Biochemist: The target is a sucrose-phosphatase C-terminal domain-containing protein from Sulfidibacter corallicola: MEYQVRQEILDLHRFFQDWFNGVLPKNAASVQRLDRALNPQFRIVSPHGILTEKPRLMEGIEQAHGVHAGKGFRIWIDNVTCRQLSPDLMLATYEEWQESEGTKRGRVSSALFQKQVTAPNQVTWLHVHETWLPQSP

The starting nanobody, numbered sequentially along its chain, is: QVQLVESGGALVQPGGSLRLSCAASGFNIIFAFMRWYRQAPGKEREWVAGMSVLFDFTSYEDSVKGRFTISRDDARNTVYLQMNSLKPEDTAVYYCNVWDGGNYWGQGTQVTVSS

Here is the predicted structure of the unmutated complex.
Amino acid sequence: MEYQVRQEILDLHRFFQDWFNGVLPKNAASVQRLDRALNPQFRIVSPHGILTEKPRLMEGIEQAHGVHAGKGFRIWIDNVTCRQLSPDLMLATYEEWQESEGTKRGRVSSALFQKQVTAPNQVTWLHVHETWLPQSP
Amino acid sequence: QVQLVESGGALVQPGGSLRLSCAASGFNIIFAFMRWYRQAPGKEREWVAGMSVLFDFTSYEDSVKGRFTISRDDARNTVYLQMNSLKPEDTAVYYCNVWDGGNYWGQGTQVTVSS
């Protein structure tokens, strides 16, 4: 399960990077990668403390297409640790770093995954909680 | 149902500052993609700034970057545009815009930068 979770974290953030850069076609087929990854009851808490449910996230993703195009935008993942909670349930903690126009900022996330054979990496995202990392010079 | 009401437009001297407000009703701005546009006399409407709380970004048109700041007050369901170091070229009607299952516009607020 850990291999699938690590791969899913990397792959979904590659999707977000490509989507925000406008590299992917702006259509339903491209967005399906996100839809297939997320459990129907998926929720995320942003670093601003705002809880968002899957339907609202899916409605908003189209509006975010290409918003970082031409800005040197990158996302990378660092320091992934996984903890098996049950045979079908894994908690991961990782850093997500974003860079745009030469400025970078990081967040640490706790993410809960469940086995799902029909998902892109055979795991679905159940919940994410994000916190800003301390700013560094 | 969905309403956007801009306010704060005024006559100011070059180098001055203004803060525009966009009071939103009929939806929650934390789930929306909020934008500011402007239209100068005889010109087409142009995008100025945008923000998404959901995807945690702000973005600016190049000519206002470093001078304008978009922000929000979630409790008042209001978006702001802080405009510093104003230039005559910033003279326009400023419009608030939202996408939330549809595209909606406010009526605009006039900003005039003149000696």
């Amino acid at each position: 399960m850990e291999y699938q979770v690590r791969q899913e974290i990397l792959d979904l953030h590659r999707f977000f990077q490509d989507w925000f850069n406008g590299v992917l076609p702006k259509n339903a087929a491209s967005v399906q990668r996100l839809d297939r990854a997320l459990n129907p009851q998926f929720r995320i808490v942003s670093p601003h403390g705002i809880l968002t449910e899957k339907p609202r996230l899916m409605e908003g993703i189209e509006q975010a297409h290409g918003v970082h195009a031409g800005k040197g935008f990158r996302i990378w993942i660092d320091n992934v640790t996984c903890r098996q909670l049950s045979p079908d349930l894994m908690l991961a903690t990782y850093e997500e770093w974003q860079e745009s126009e030469g400025t970078k900022r990081g967040r640490v996330s706790s993410a809960l995954f469940q086995k799902q054979v029909t998902a892109p990496n055979q795991v679905t995202w159940l919940h994410v909680h994000e916190t800003w990392l301390p700013q560094s010079p | 149902q969905v309403q956007l009401v801009e306010s704060g437009g005024a006559l100011v001297q070059p180098g001055g500052s203004l803060r525009l407000s966009c009071a939103a009703s009929g939806f929650n701005i934390i789930f929306a993609f909020m934008r500011w546009y402007r239209q100068a006399p005889g010109k087409e409407r142009e995008w100025v700034a945008g923000m998404s709380v959901l995807f945690d970004f702000t973005s600016y048109e190049d000519s206002v970057k470093g001078r304008f700041t978009i922000s929000r007050d979630d409790a008042r369901n209001t978006v702001y545009l802080q405009m510093n170091s104003l230039k005559p070229e910033d003279t326009a009607v400023y419009y608030c815009n939202v996408w939330d299952g549809g595209n909606y516009w406010g009526q605009g607020t006039q900003v005039t930068v003149s000696s």

Structural biologist: Every structure and outcome here reflects how a prediction model sees the interface, and none is a laboratory measurement.

Biochemist: What does F55Y do in the binder's CDR2?

Structural biologist: Phe55 has no contacts to compare, because the starting design cannot be placed reliably on the target. The mutant is predicted to bind more weakly. Its placement is also uncertain, so the structure offers no explanation, and Phe55 stays.

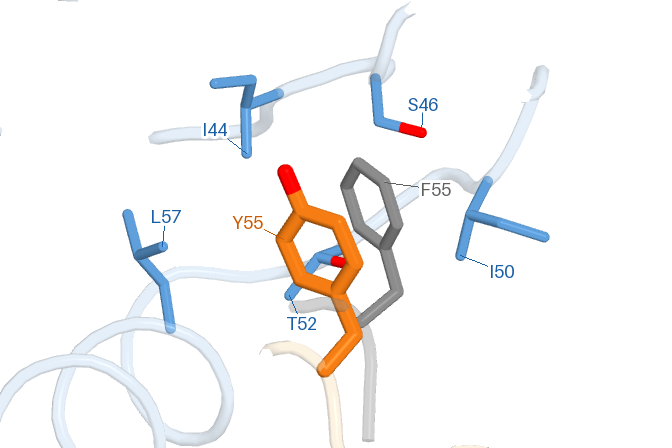
F55Y near target Ile50, Thr52 and Leu57, with the old binder laid onto the new pose, the old side chain gray, the new one orange and target residues blue. Only one of the repeated predictions is pictured each time, with dashes for its possible hydrogen bonds; the text goes by what most predictions agree on, which may be fewer bonds.

Biochemist: And D100E, in CDR3?

Structural biologist: Asp100 likewise has no dependable contacts. Predicted binding is improved, making this the current lead. The binder now adopts a defined pose, with Glu100 forming a salt bridge to target Arg56. The extra methylene probably brings the carboxylate within reach.

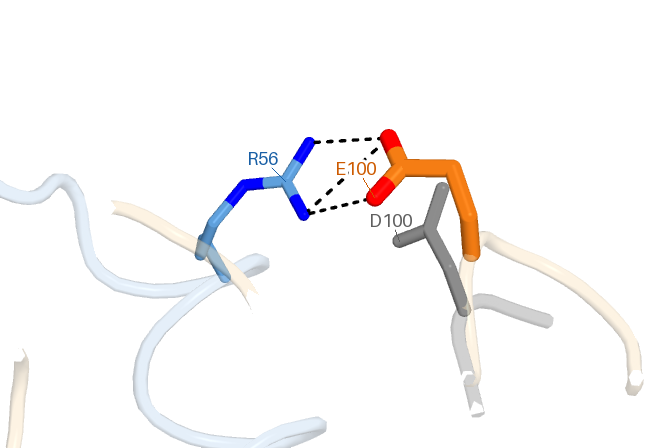
D100E beside target Arg56.

Biochemist: What about F33L+L54N+F55I?

Structural biologist: Phe33, in CDR1, lies against target Gln63, Ala64 and Val67. In CDR2, Leu54 touches target Thr52 and Leu57, while Phe55 covers a hydrophobic patch of Phe20, Leu57, Gly60, Ile61 and Ala64. The mutant is expected to be a far weaker binder and is dropped. It has no reliable placement. Losing so much nonpolar surface may be responsible, but no single swap can be blamed.

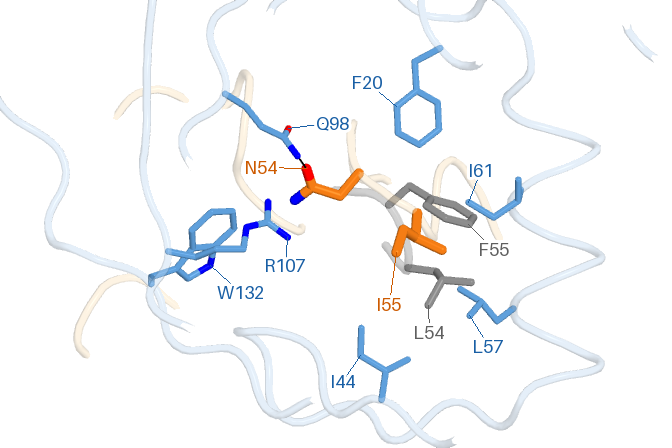
F55I and L54N, with target residues including Phe20, Leu57 and Ile61.

Biochemist: How does V53I fare?

Structural biologist: Val53, in CDR2, rests on target His48 and Ile50. Predicted binding is essentially unchanged, so valine stays. Ile53 touches only His48, and its extra carbon seems to add nothing useful.

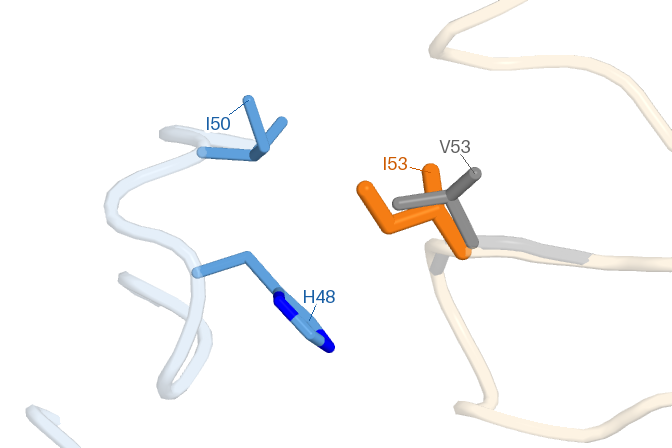
V53I beside target His48 and Ile50.

Biochemist: What happens with F33T+F57Y+W99F?

Structural biologist: That changes all three loops. Phe33 contacts target Gln63, Ala64 and Val67, Phe57 contacts Val67 and His68, and Trp99 contacts Gln63. The mutant is predicted to bind more tightly and becomes the current lead. Thr33 keeps Gln63, Tyr57 lies on Ala64 and Val67, and Phe99 meets Glu59 and Gln63. The backbone of binder Gly101 gains a hydrogen bond to target Glu59, though Glu100 now sits near that same negative charge. Smaller side chains at 33 and 99 may let the loops settle against this helix.

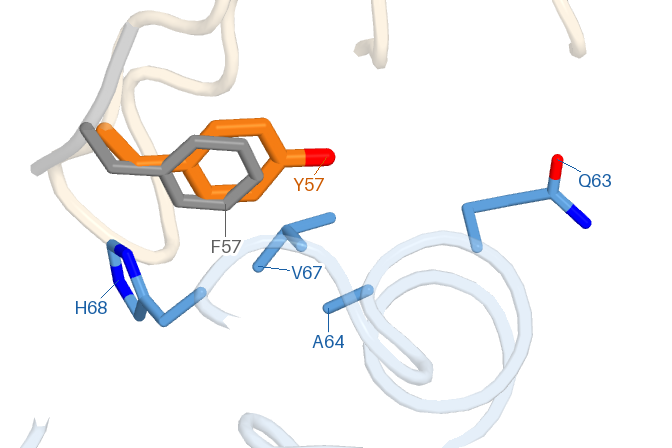
F57Y with target Gln63, Ala64, Val67 and His68.

Biochemist: And I30F, in CDR1?

Structural biologist: Ile30 leans on target Ile50. Predicted binding is sharply reduced, so isoleucine stays. The mutant cannot be positioned with confidence; perhaps a rigid ring does not fit where the branched chain does.

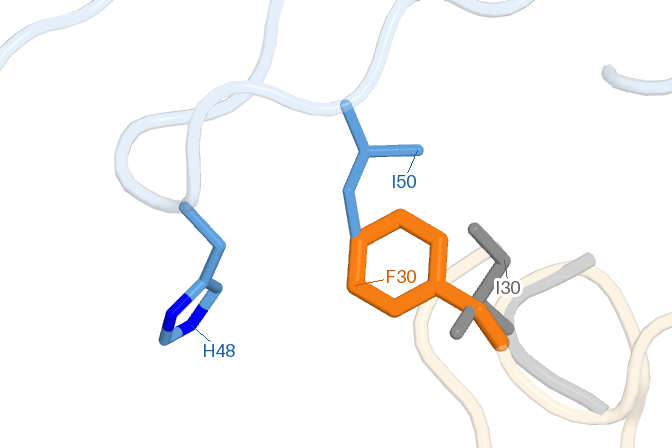
I30F laid onto the earlier design's pose, near target His48 and Ile50.

Biochemist: What does the reverse swap T33F do?

Structural biologist: Thr33 touches only target Gln63. Restoring phenylalanine is predicted to be harmful, and threonine is kept. The ring regains Ala64 and Val67, but binder Leu54 loses target Leu57 and binder Tyr57 loses Ala64. Bulk here seems to gain local contacts at its neighbours' expense.

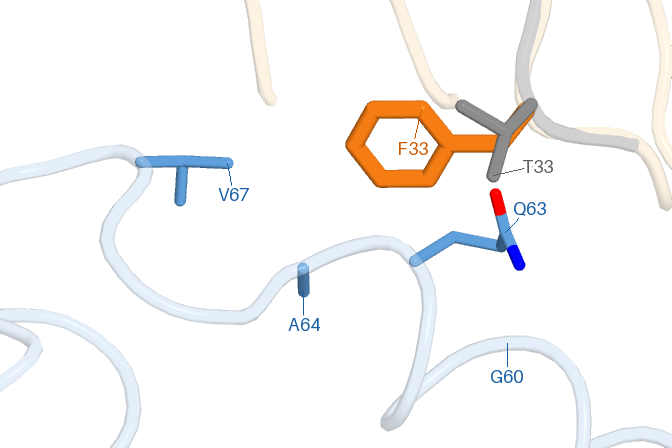
T33F with target Gly60, Gln63, Ala64 and Val67.

Biochemist: How about F55W?

Structural biologist: Phe55 occupies the hydrophobic patch around target Phe20 and Ile61. This mutant is predicted to bind more weakly and is set aside. Trp55 keeps the whole patch and adds Phe16, but the hydrogen bond from binder Gly101 to target Glu59 disappears. The larger ring may shift the binder enough to disturb CDR3.

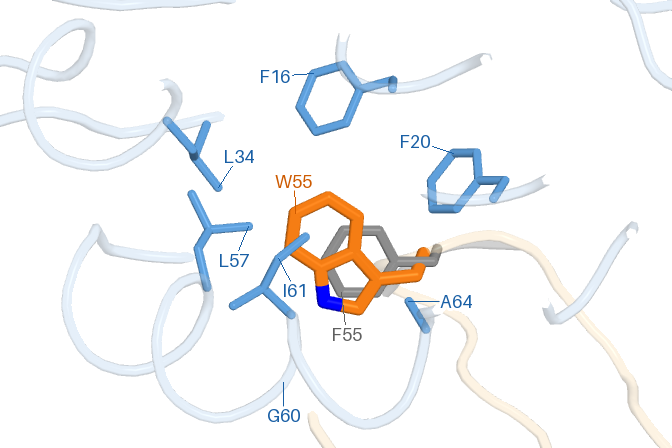
F55W among target residues including Phe16, Phe20, Leu57 and Ile61.

Biochemist: And S59T, in CDR2?

Structural biologist: Ser59 only grazes target Val67 and Lys71. The swap is predicted to be helpful and joins the current lead. Thr59 just brushes Val67, so the contacts do not explain the gain. Threonine's preference for strands might steady the binder.

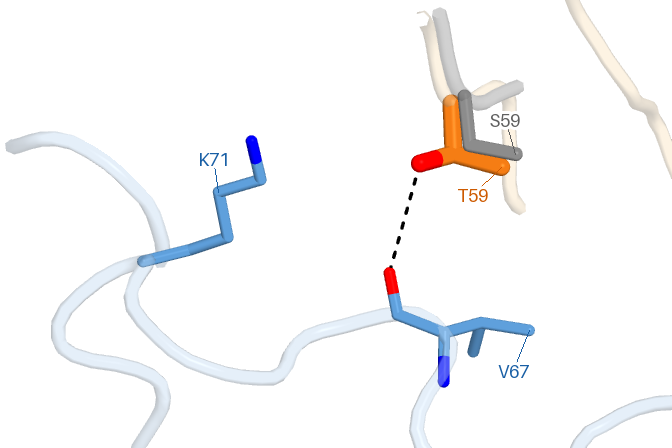
S59T near target Val67 and Lys71.

Biochemist: What comes of Y57Q?

Structural biologist: Tyr57 lies across target Ala64 and Val67. The mutant is expected to be a much weaker binder, so tyrosine remains. No dependable pose emerges. A flexible, polar glutamine probably cannot replace a ring on that nonpolar surface.

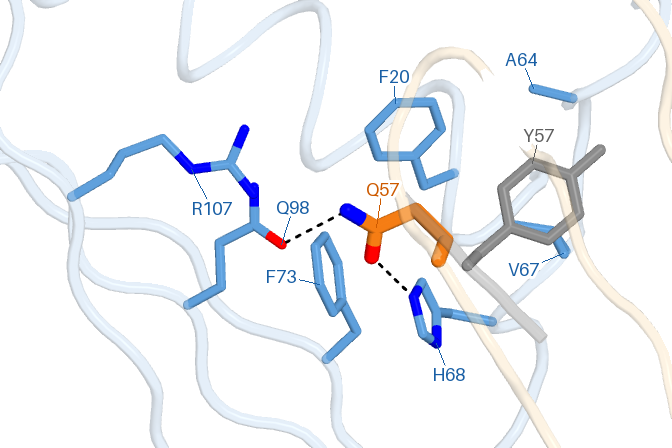
Y57Q with target residues including Ala64, Val67 and His68.

Biochemist: What about T33V+F55I?

Structural biologist: Thr33 meets target Gln63, and Phe55 covers the Phe20 patch. Predicted binding is greatly reduced, and the current lead stands. Val33 still touches Gln63, while Ile55 keeps Phe20, Gly60 and Ile61 but loses Leu57 and Ala64. Binder Val53 picks up target Ile50. Either the missing hydroxyl or the smaller footprint could matter.

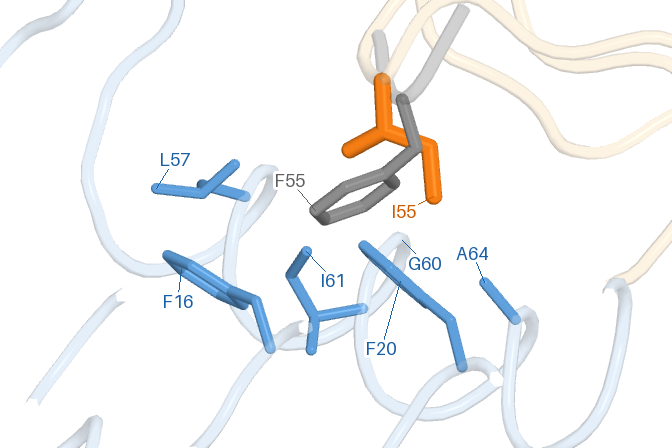
F55I with target residues including Phe20, Leu57, Ile61 and Ala64.

Biochemist: And F31G, in CDR1?

Structural biologist: Phe31 sits against target Ile50 and Arg56. The swap is predicted to be very harmful and is not kept. Gly31 hardly reaches Arg56, although binder Val53 gains target His48 and Ile50. Removing the side chain probably leaves a gap and loosens the loop.

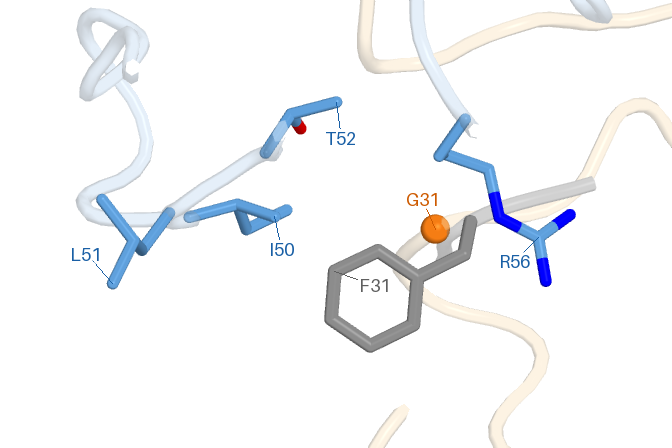
F31G near target Ile50, Leu51, Thr52 and Arg56.

Biochemist: How does F31L+T33I+F55I fare?

Structural biologist: Phe31 starts on target Ile50 and Arg56, Thr33 on Gln63, and Phe55 on the Phe20 patch. The mutant is predicted to bind far more weakly and is dropped. Leu31 makes a backbone hydrogen bond to Arg56, Ile33 touches Gly60 and Gln63, and Ile55 touches Phe20, Ile61 and Ala64. Binder Val53 gains target His48, but Leu54 loses target Leu57 and Tyr57 loses Ala64. Those losses echo T33F, suggesting crowding at 33.

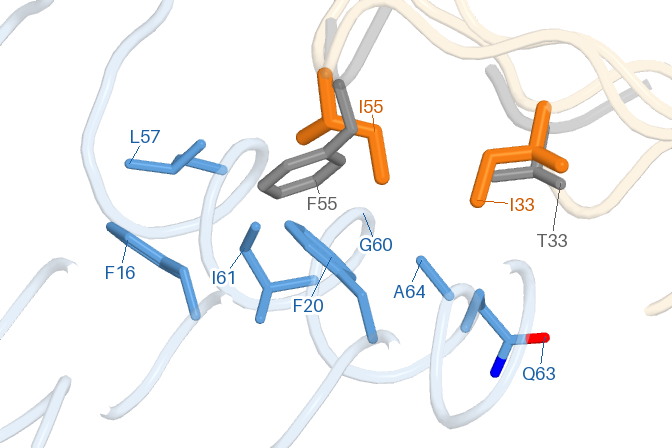
F55I and T33I, with target residues including Phe20, Gly60, Ile61 and Gln63.

Biochemist: And F31L+F55I?

Structural biologist: Again, Phe31 starts on target Ile50 and Arg56, and Phe55 on the Phe20 patch. This mutant is expected to be a stronger binder and becomes the current lead. Leu31 both rests against Arg56 and makes a backbone hydrogen bond to it, while Ile55 contacts Phe20, Gly60 and Ile61. Binder Val53 gains target His48, and Leu54 trades target Leu57 for Arg56.

A closer fit around Arg56 may explain the gain, though neither swap is tested alone. The previous mutant differs only by having Ile33, which isolates that residue as very harmful to predicted binding in this background.

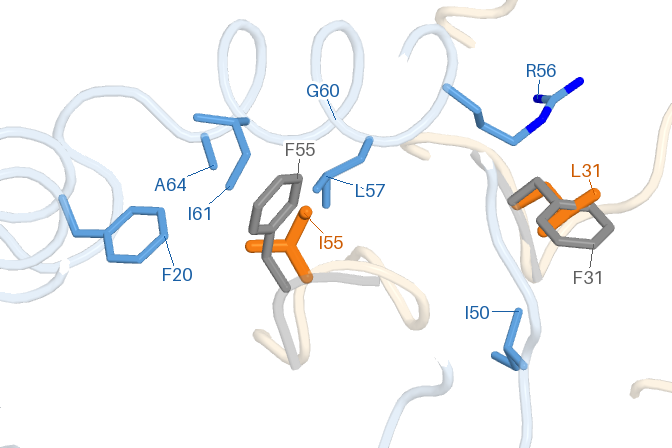
F55I and F31L, with target residues including Phe20, Ile50, Arg56 and Ile61.

Biochemist: What does L31Q+L54N+D56E do?

Structural biologist: Leu31 engages target Arg56, and Leu54 touches Thr52 and Arg56. Binder Asp56, in CDR2, hydrogen-bonds to target His48, forms a salt bridge with Arg107 and lies against Trp132. Predicted binding is much reduced, so the current lead stays. The mutant has no trustworthy placement. Polar amides may sacrifice the leucines' packing, and glutamate may overshoot aspartate's partners, but these effects cannot be separated.

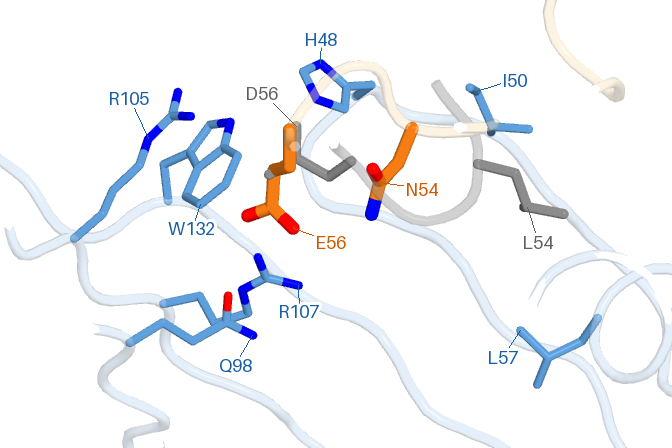
D56E and L54N laid onto the earlier design's pose, with target residues including His48, Arg107 and Trp132.

Biochemist: Which design is best overall?

Structural biologist: It carries F31L+F33T+F55I+F57Y+S59T+W99F+D100E, has a confidently modelled interface, and is predicted to bind far more tightly than the start: QVQLVESGGALVQPGGSLRLSCAASGFNIILATMRWYRQAPGKEREWVAGMSVLIDYTTYEDSVKGRFTISRDDARNTVYLQMNSLKPEDTAVYYCNVFEGGNYWGQGTQVTVSS

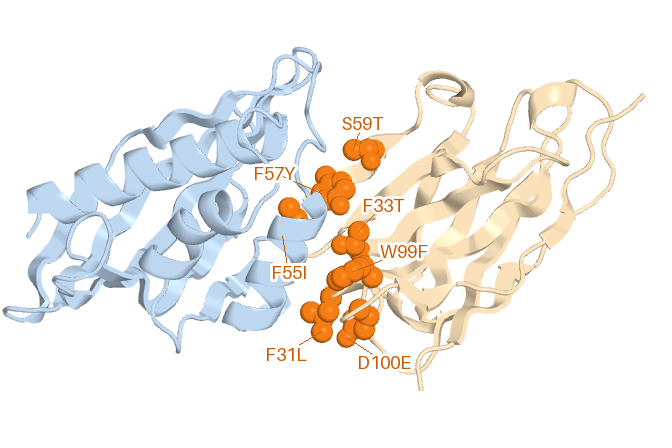
The final complex, with the target pale blue, the binder pale orange and side chains that differ from the start as orange spheres.

Biochemist: What does this target want from a binder?

Structural biologist: The predictions favor moderately sized nonpolar side chains: Ile55 on the target's Phe20 patch, Ile30 and Val53 near Ile50, and Leu31 and Leu54 against Arg56. Along the target helix, they favor a ring at binder position 57 over Ala64 and Val67, and a small threonine at 33 beside Gln63, with Phe99 and Thr59 also touching that helix.

Polar contacts surround this packing. Binder Glu100 pairs with target Arg56, Asp56 with His48 and Arg107, and the Gly101 backbone with Glu59. Binder Arg35 hydrogen-bonds to target Gln63 and framework Lys65 pairs with target Glu101, though neither is varied.

The predictions disfavor phenylalanine at 30, phenylalanine or isoleucine at 33, tryptophan at 55, glycine at 31 and glutamine at 57. Asparagine at 54 is suspect too, but appears only alongside other swaps. Overall, they favor side chains that let all three loops sit on the target together, even where a larger one would touch more of it.